The target is UPF0235 protein E6H02_09830, from a bacterium of the Terrabacteria group; the sequence used here may be a single domain. The site spans an N-terminal loop, neighbouring strands, the end of a helix and the C-terminus.

Target sequence: MKLLTGRMRVSVHVTPRARRAGIDRVEHNRFRVAVTAPPREGLANKAVVELLAEYFHVPRSRVRIIRGQAGRRKIVEISE

The binder is a nanobody, numbered sequentially rather than by an antibody scheme, and starts as: EVQLVESGGGLVQAGGSLRLSCVASGIILSRYILAWYRQPPGNERDWVATIGRSFIHYADSVKGRFTVSRDNAKNTLYLQMNSLEPEDTATYYCWDDPHEIWGQGTLVTVSS

In silico complex, binder last:
């Protein structure tokens, strides 16, 4: 049974190799995320996790990409 | 059964203030991530704010004017709205993520 407390799933569209890192929140659960990291060896994914963790004020371990690890469109789970 | 009930809406002059309430039954609000949305007449619902235990986020259009808070003893989420403008006229809804439950809404009308 999945725990629902302090949890949300968000859709994220990632732009790797951006000039500047940033988060643009389209609504409650939809984000556009720009990272300077290239889209290889998990570098972009690590940068996405770090930005979202900072944005939500949670440890990085509470931010998990649950779908789309290899693609630009991801589902990410945030837990507090 | 989970229910969310918004209240506190009404008619207010531009520049005024109003506090909305969202009372929950069937869940303990402080355990969940919650949102406020609003639906202006004839338009789609717009996101207003999201609150969790470790964060509070606001849409740019309301930042600095609206404040979200919780009263755990009353199982109630609040939206304090200051410096109200006619474009804030809408039906306001609280929304419970992850249960995806909407309340019935409370109407706020801001006259010039």

All structures and binding effects described here are predictions rather than measurements. Each variant is compared with the parent sequence, the best design so far.

The first variant is Arg31Lys + Gly52Lys + Ser54Thr. In CDR1, Arg31 touches target Thr5 and pairs backbones with Gly6. In CDR2, Gly52 grazes target Glu80, while Ser54 touches target His57 and hydrogen-bonds to Glu80 and the Phe56 backbone. Predicted binding is far weaker, with no reliable placement of the nanobody. Crowding near Glu80 is plausible, but no single swap can be blamed.

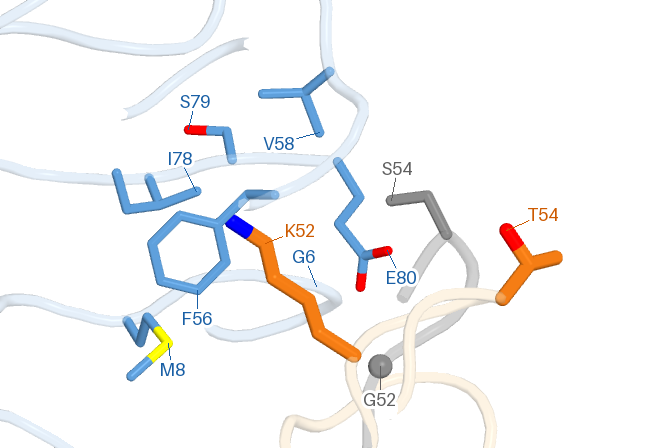
Ser54Thr and Gly52Lys overlaid on the parent's pose near target Phe56 and Glu80, with old side chains gray, new ones orange and target residues blue. Only one of the repeated predictions is pictured each time, with dashes for its possible hydrogen bonds; the discussion ignores those that don't recur across predictions.

Pro98Ser replaces a CDR3 proline resting against target Leu4. The variant outperforms in silico and becomes the parent sequence. Serine hydrogen-bonds to the backbone of target Arg7, which probably suits this strand better than a nonpolar ring. Binder Ile33 and Asp97 gain contact with target Glu80 and Met8 respectively, while binder Phe55 leaves Glu80 and Trp95 leaves target His28.

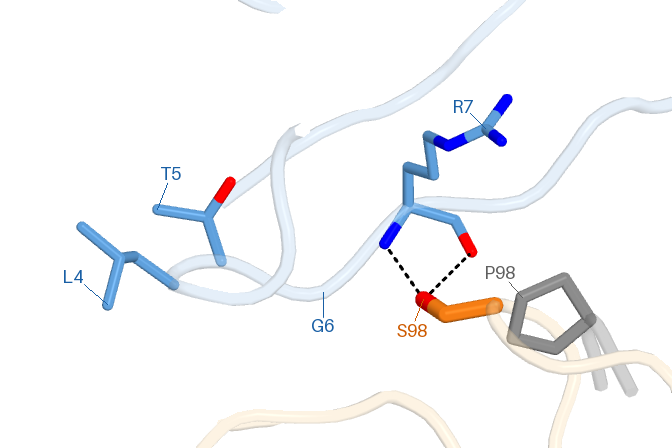
Pro98Ser beside target Leu4 and Arg7.

Ile28Leu alters a CDR1 residue with no lasting target contact. Predicted affinity is essentially unchanged, and the swap is dropped. Leucine also stays clear of the target, which likely explains the indifference.

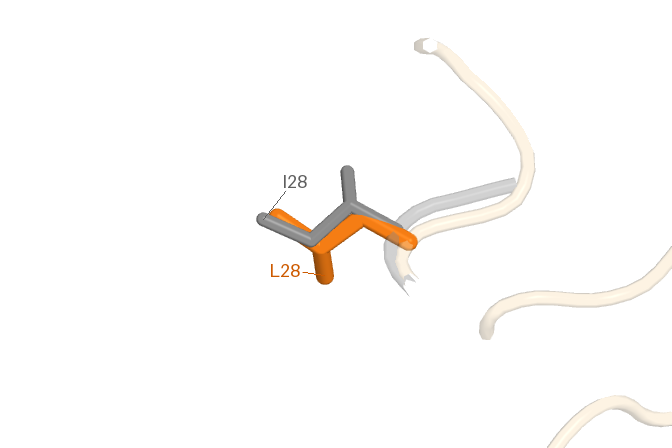
Ile28Leu, with no target residue close enough to draw.

Asp97Glu lengthens a CDR3 acid that touches target Met8 and His28 and hydrogen-bonds to the latter. This swap is expected to hurt. Glutamate keeps the bond and the Met8 contact but no longer nestles against His28, and binder Trp47 loses target Glu27. The extra length may loosen the local fit.

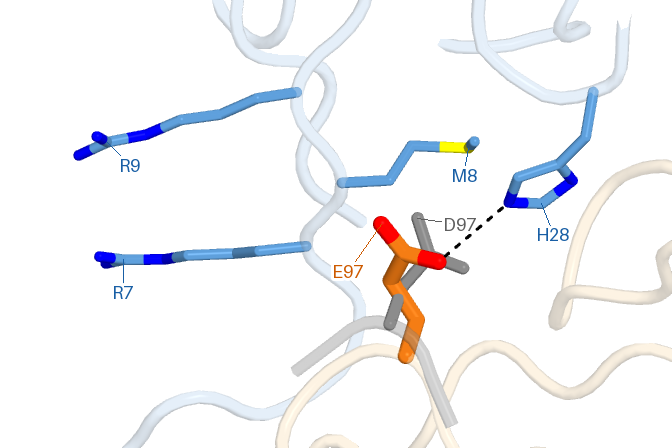
Asp97Glu near target Met8 and His28.

Ile28Leu + Asp97Glu + Ser98Asn combines those two swaps with a change to the serine that bonds to target Arg7. Predicted binding holds about level, so the parent sequence stays. Leu28 remains out of contact, Glu97 behaves as before, and Asn98 bonds to the backbones of target Leu4 and Arg7. The amide may offset the cost of glutamate.

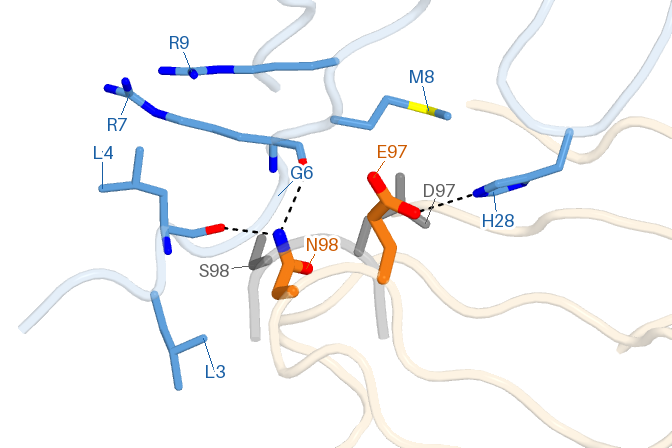
Asp97Glu and Ser98Asn with target Leu4, Arg7, Met8 and His28.

His57Asp changes a CDR2 ring that lies against target Arg25, Tyr55 and Phe56, hydrogen-bonding to Arg25 and the Tyr55 backbone. Predicted affinity is much lower. Aspartate forms a salt bridge with Arg25 and bonds to Tyr55, but loses Phe56. A charge pair apparently cannot replace the ring's fit against this aromatic patch.

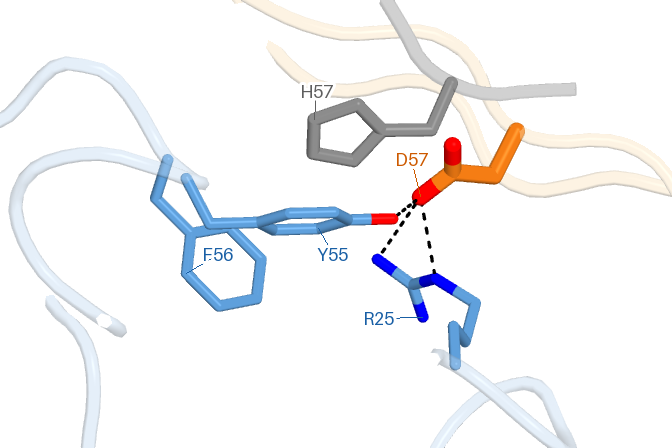
His57Asp among target Arg25, Tyr55 and Phe56.

Tyr32Arg replaces a CDR1 tyrosine that touches target Thr5 and bonds to the Leu3 backbone. The variant underperforms badly in silico and has no dependable pose. A flexible cation may be a poor substitute for a ring along this loop.

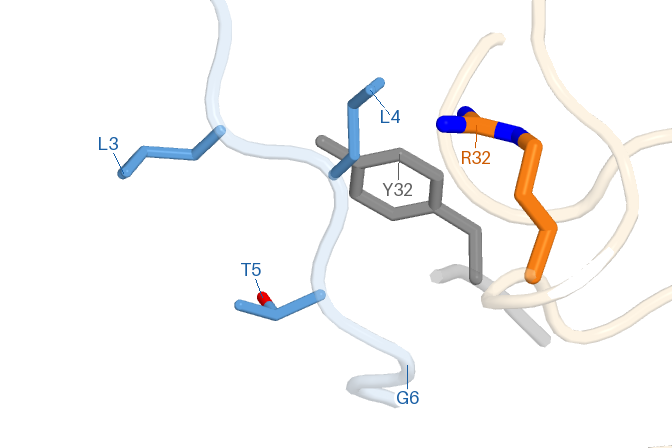
Tyr32Arg beside target Leu3, Leu4 and Thr5.

Ala35Ile + His57Trp + Ser98Trp enlarges residues that meet target His28, the aromatic patch and the Arg7 backbone, respectively. It is expected to be a far weaker binder. No convincing complex emerges; excess bulk is a possible cause, though its location is unresolved.

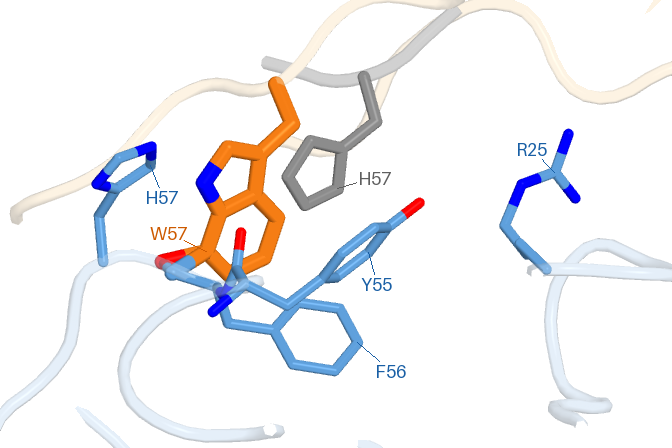
His57Trp near target Arg25, Tyr55 and Phe56.

Thr50His + His57Leu + Ser98Asp revisits the same histidine and serine, along with a CDR2 threonine that touches and hydrogen-bonds to target His28. Modelled binding is much weaker. His50 meets target Met8 instead, Leu57 retains only Phe56, and Asp98 bonds to the Gly6 and Arg7 backbones. Binder Asp97 also lets go of His28, so lost polar contacts around target His28 and Arg25 may be responsible.

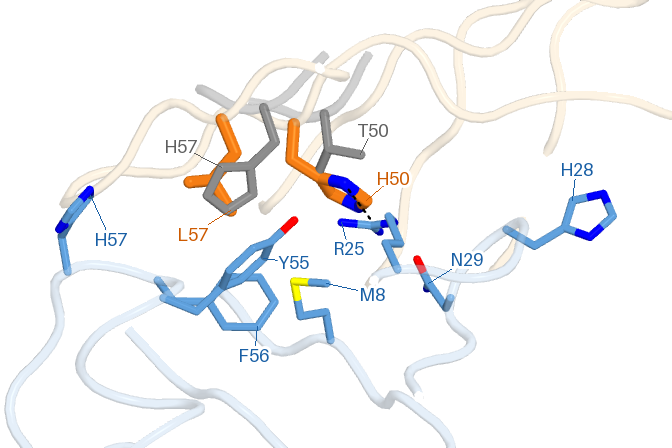
His57Leu and Thr50His with target Met8, Arg25, His28 and Phe56.

Ile33Phe changes a CDR1 side chain lying across target Gly6, Arg7, Met8 and Glu80. Computed affinity falls sharply, and the binding geometry becomes uncertain. The space probably fits a compact, branched side chain better than a phenyl ring.

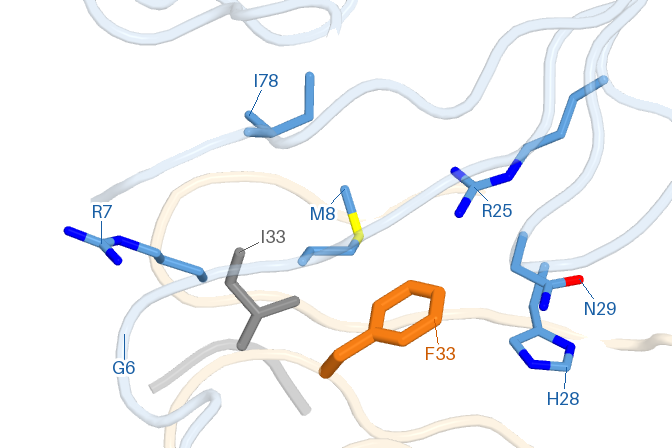
Ile33Phe against target Gly6, Arg7 and Met8.

In Tyr32Ile + Ser54Leu + Asp97Glu, the outgoing tyrosine meets target Leu3 and Thr5, the serine's backbone bonds to Glu80, and the aspartate meets Met8 and His28. Together the swaps are expected to hurt greatly. Without a trustworthy pose, contacts cannot tell us why.

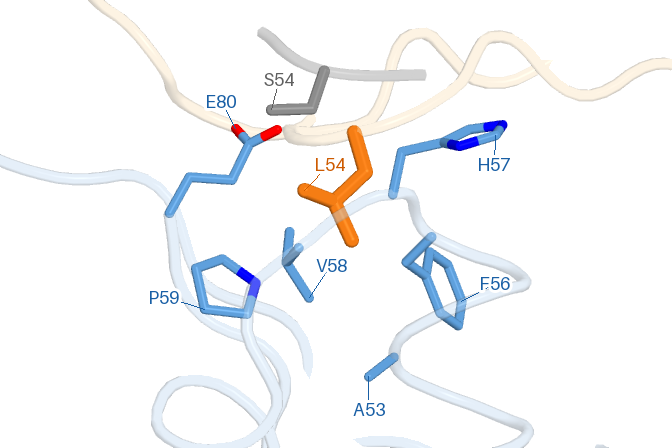
Ser54Leu overlaid on the parent's pose near target Phe56, His57 and Glu80.

Asp97Arg reverses the charge of the residue touching target Met8 and His28. Predicted binding is far weaker, and the nanobody finds no settled position. Arginine's length, or repulsion from nearby target Arg7 and Arg9, could explain this.

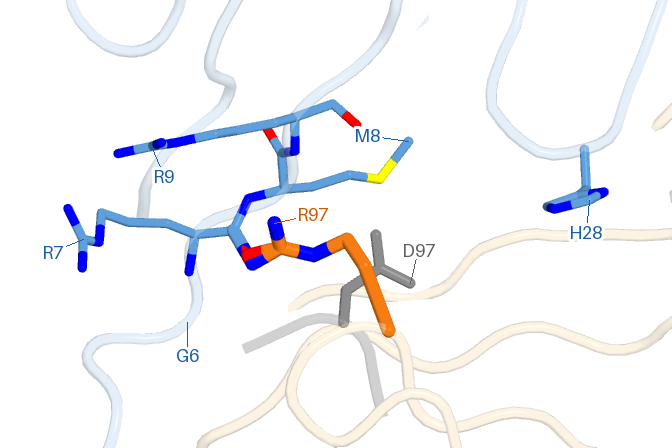
Asp97Arg near target Arg7, Met8, Arg9 and His28.

Ser54Gly removes the side chain from a residue whose backbone bonds to target Glu80. It underperforms by a wide margin in silico, leaving no reliable complex. Glycine could make the same backbone bond, so the cause may be a floppier CDR2.

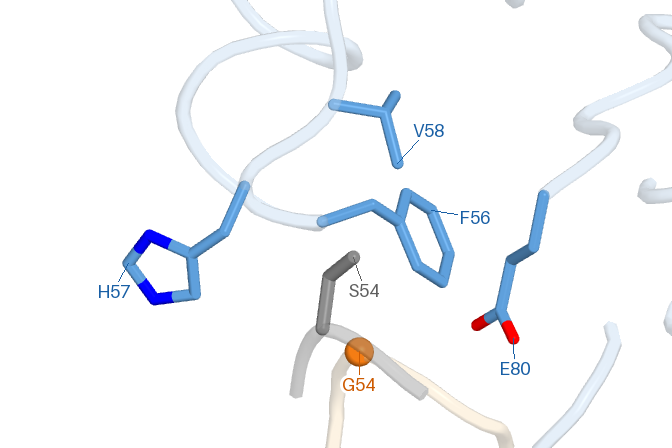
Ser54Gly beside target Phe56, His57 and Glu80.

Phe55Trp + Ser98Asp + His99Met changes residues contacting target Phe56, Arg7 and Leu3, respectively. The result is expected to be a much weaker binder. Trp55 keeps Phe56 and bonds to Glu80, while Asp98 shifts to target Lys2, Thr5 and Gly6, and Met99 reaches Met1. Binder Ile33 loses Arg7 and Glu80, and Asp97 loses Met8, suggesting that contacts at the target's N-terminal tip are a poor trade for those on its strand.

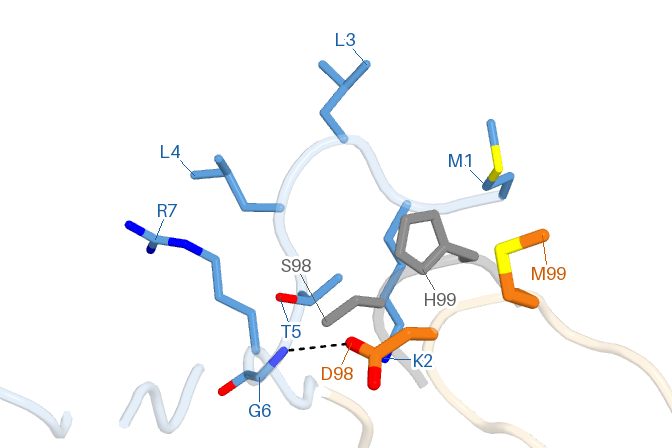
Ser98Asp and His99Met along target Met1 through Arg7.

His57Phe puts another ring in place of the histidine that meets target Arg25, Tyr55 and Phe56. Predicted affinity is lower. Phenylalanine touches the same residues but makes no hydrogen bonds. The penalty is milder than with aspartate, suggesting that both ring shape and polar atoms matter.

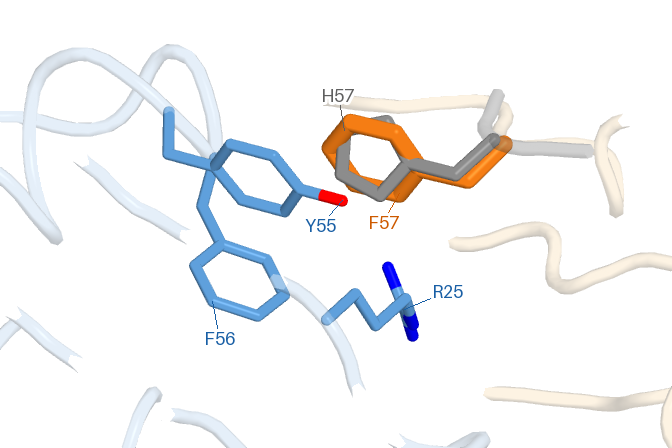
His57Phe among target Arg25, Tyr55 and Phe56.

Leu34Phe + Asp97Glu + Ser98Asn alters a CDR1 leucine with no persistent target contact, the aspartate at target Met8 and His28, and the serine at Arg7. Predicted binding is stronger, and all three swaps enter the parent sequence. Glu97 touches Met8 and bonds to His28, Asn98 keeps the Arg7 bond while touching Gly6, and binder Phe55 replaces Ile33 against Glu80. Phe34 stays off the target. Since the same CDR3 pair was neutral alongside Ile28Leu, phenylalanine may help from within the nanobody, although the contacts do not show how.

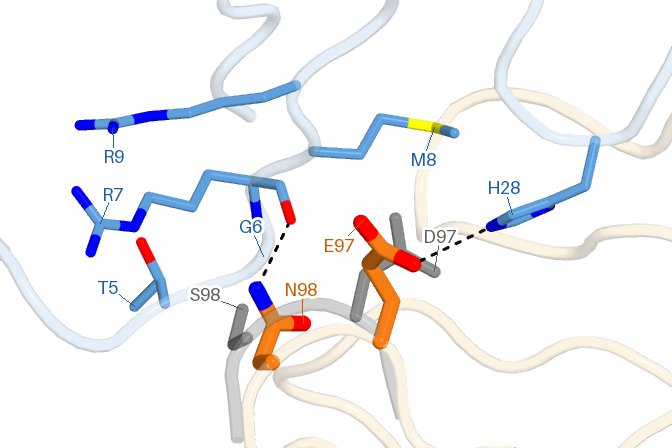
Asp97Glu and Ser98Asn with target Gly6, Arg7, Met8 and His28.

Tyr32Leu + Thr50Ser + Arg53Tyr changes residues resting on target Thr5, His28 and Glu80, respectively. This variant underperforms the new parent in silico. Leu32 adds target Leu4 and Ser50 adds a bond to Arg25, but Tyr53 holds Glu80 only through its own backbone. Binder Asn98 also trades Gly6 and Arg7 for Thr5. These losses may outweigh the gains.

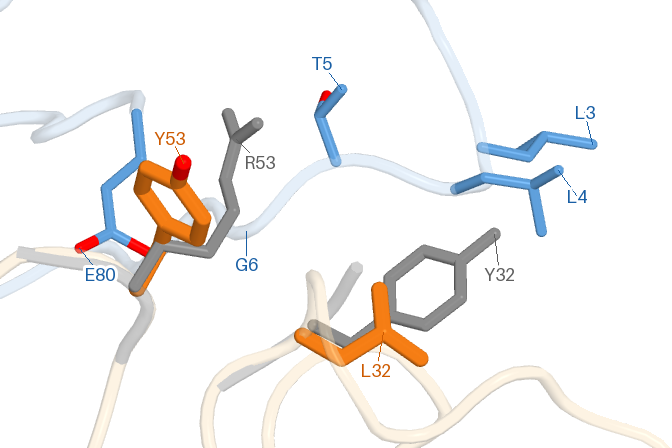
Tyr32Leu and Arg53Tyr with target Leu4, Thr5 and Glu80.

Ile33Leu + Thr50Ser + Gly52Asp replaces the isoleucine on target Gly6 through Met8, the threonine on His28 and the glycine skimming Glu80. Computed affinity is far lower, with no credible pose. An acid beside Glu80 could be repelled, but the swaps' effects cannot be separated.

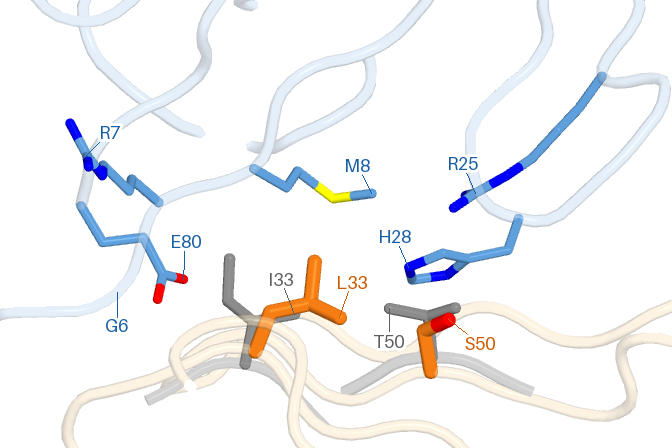
Ile33Leu and Thr50Ser overlaid on the parent's pose near target Met8, His28 and Glu80.

The best design overall carries Leu34Phe + Asp97Glu + Pro98Asn relative to the start. Its predicted binding is far stronger than the starting design's, and its interface is modelled with confidence.

Final sequence: EVQLVESGGGLVQAGGSLRLSCVASGIILSRYIFAWYRQPPGNERDWVATIGRSFIHYADSVKGRFTVSRDNAKNTLYLQMNSLEPEDTATYYCWDENHEIWGQGTLVTVSS

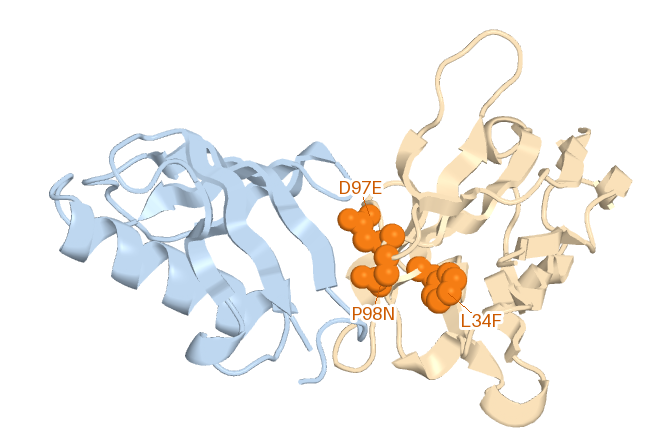
The final complex, with the target pale blue, the binder pale orange and side chains that differ from the start as orange spheres.

The predictions favor a binder that follows the target's backbone from Thr5 to Met8, using backbone pairing at binder position 31, tyrosine at 32, isoleucine at 33 and a small, neutral hydrogen-bonding side chain at 98. Around target His28, they favor keeping binder Tyr37, Trp47 and Thr50, with an acid at 97. Glutamate there comes out ahead only in company with Phe34 and Asn98.

In CDR2, the preferred residue at 57 is histidine, which offers both a ring and hydrogen bonds to the patch of target Arg25, Tyr55 and Phe56, while binder Arg53, Ser54 and Phe55 hold target Glu80. The predictions argue against arginine at binder positions 32 or 97, phenylalanine at 33, glycine at 54, and aspartate or phenylalanine at 57. Larger residues at 52 and 54 also look risky, though that evidence comes only from combined swaps.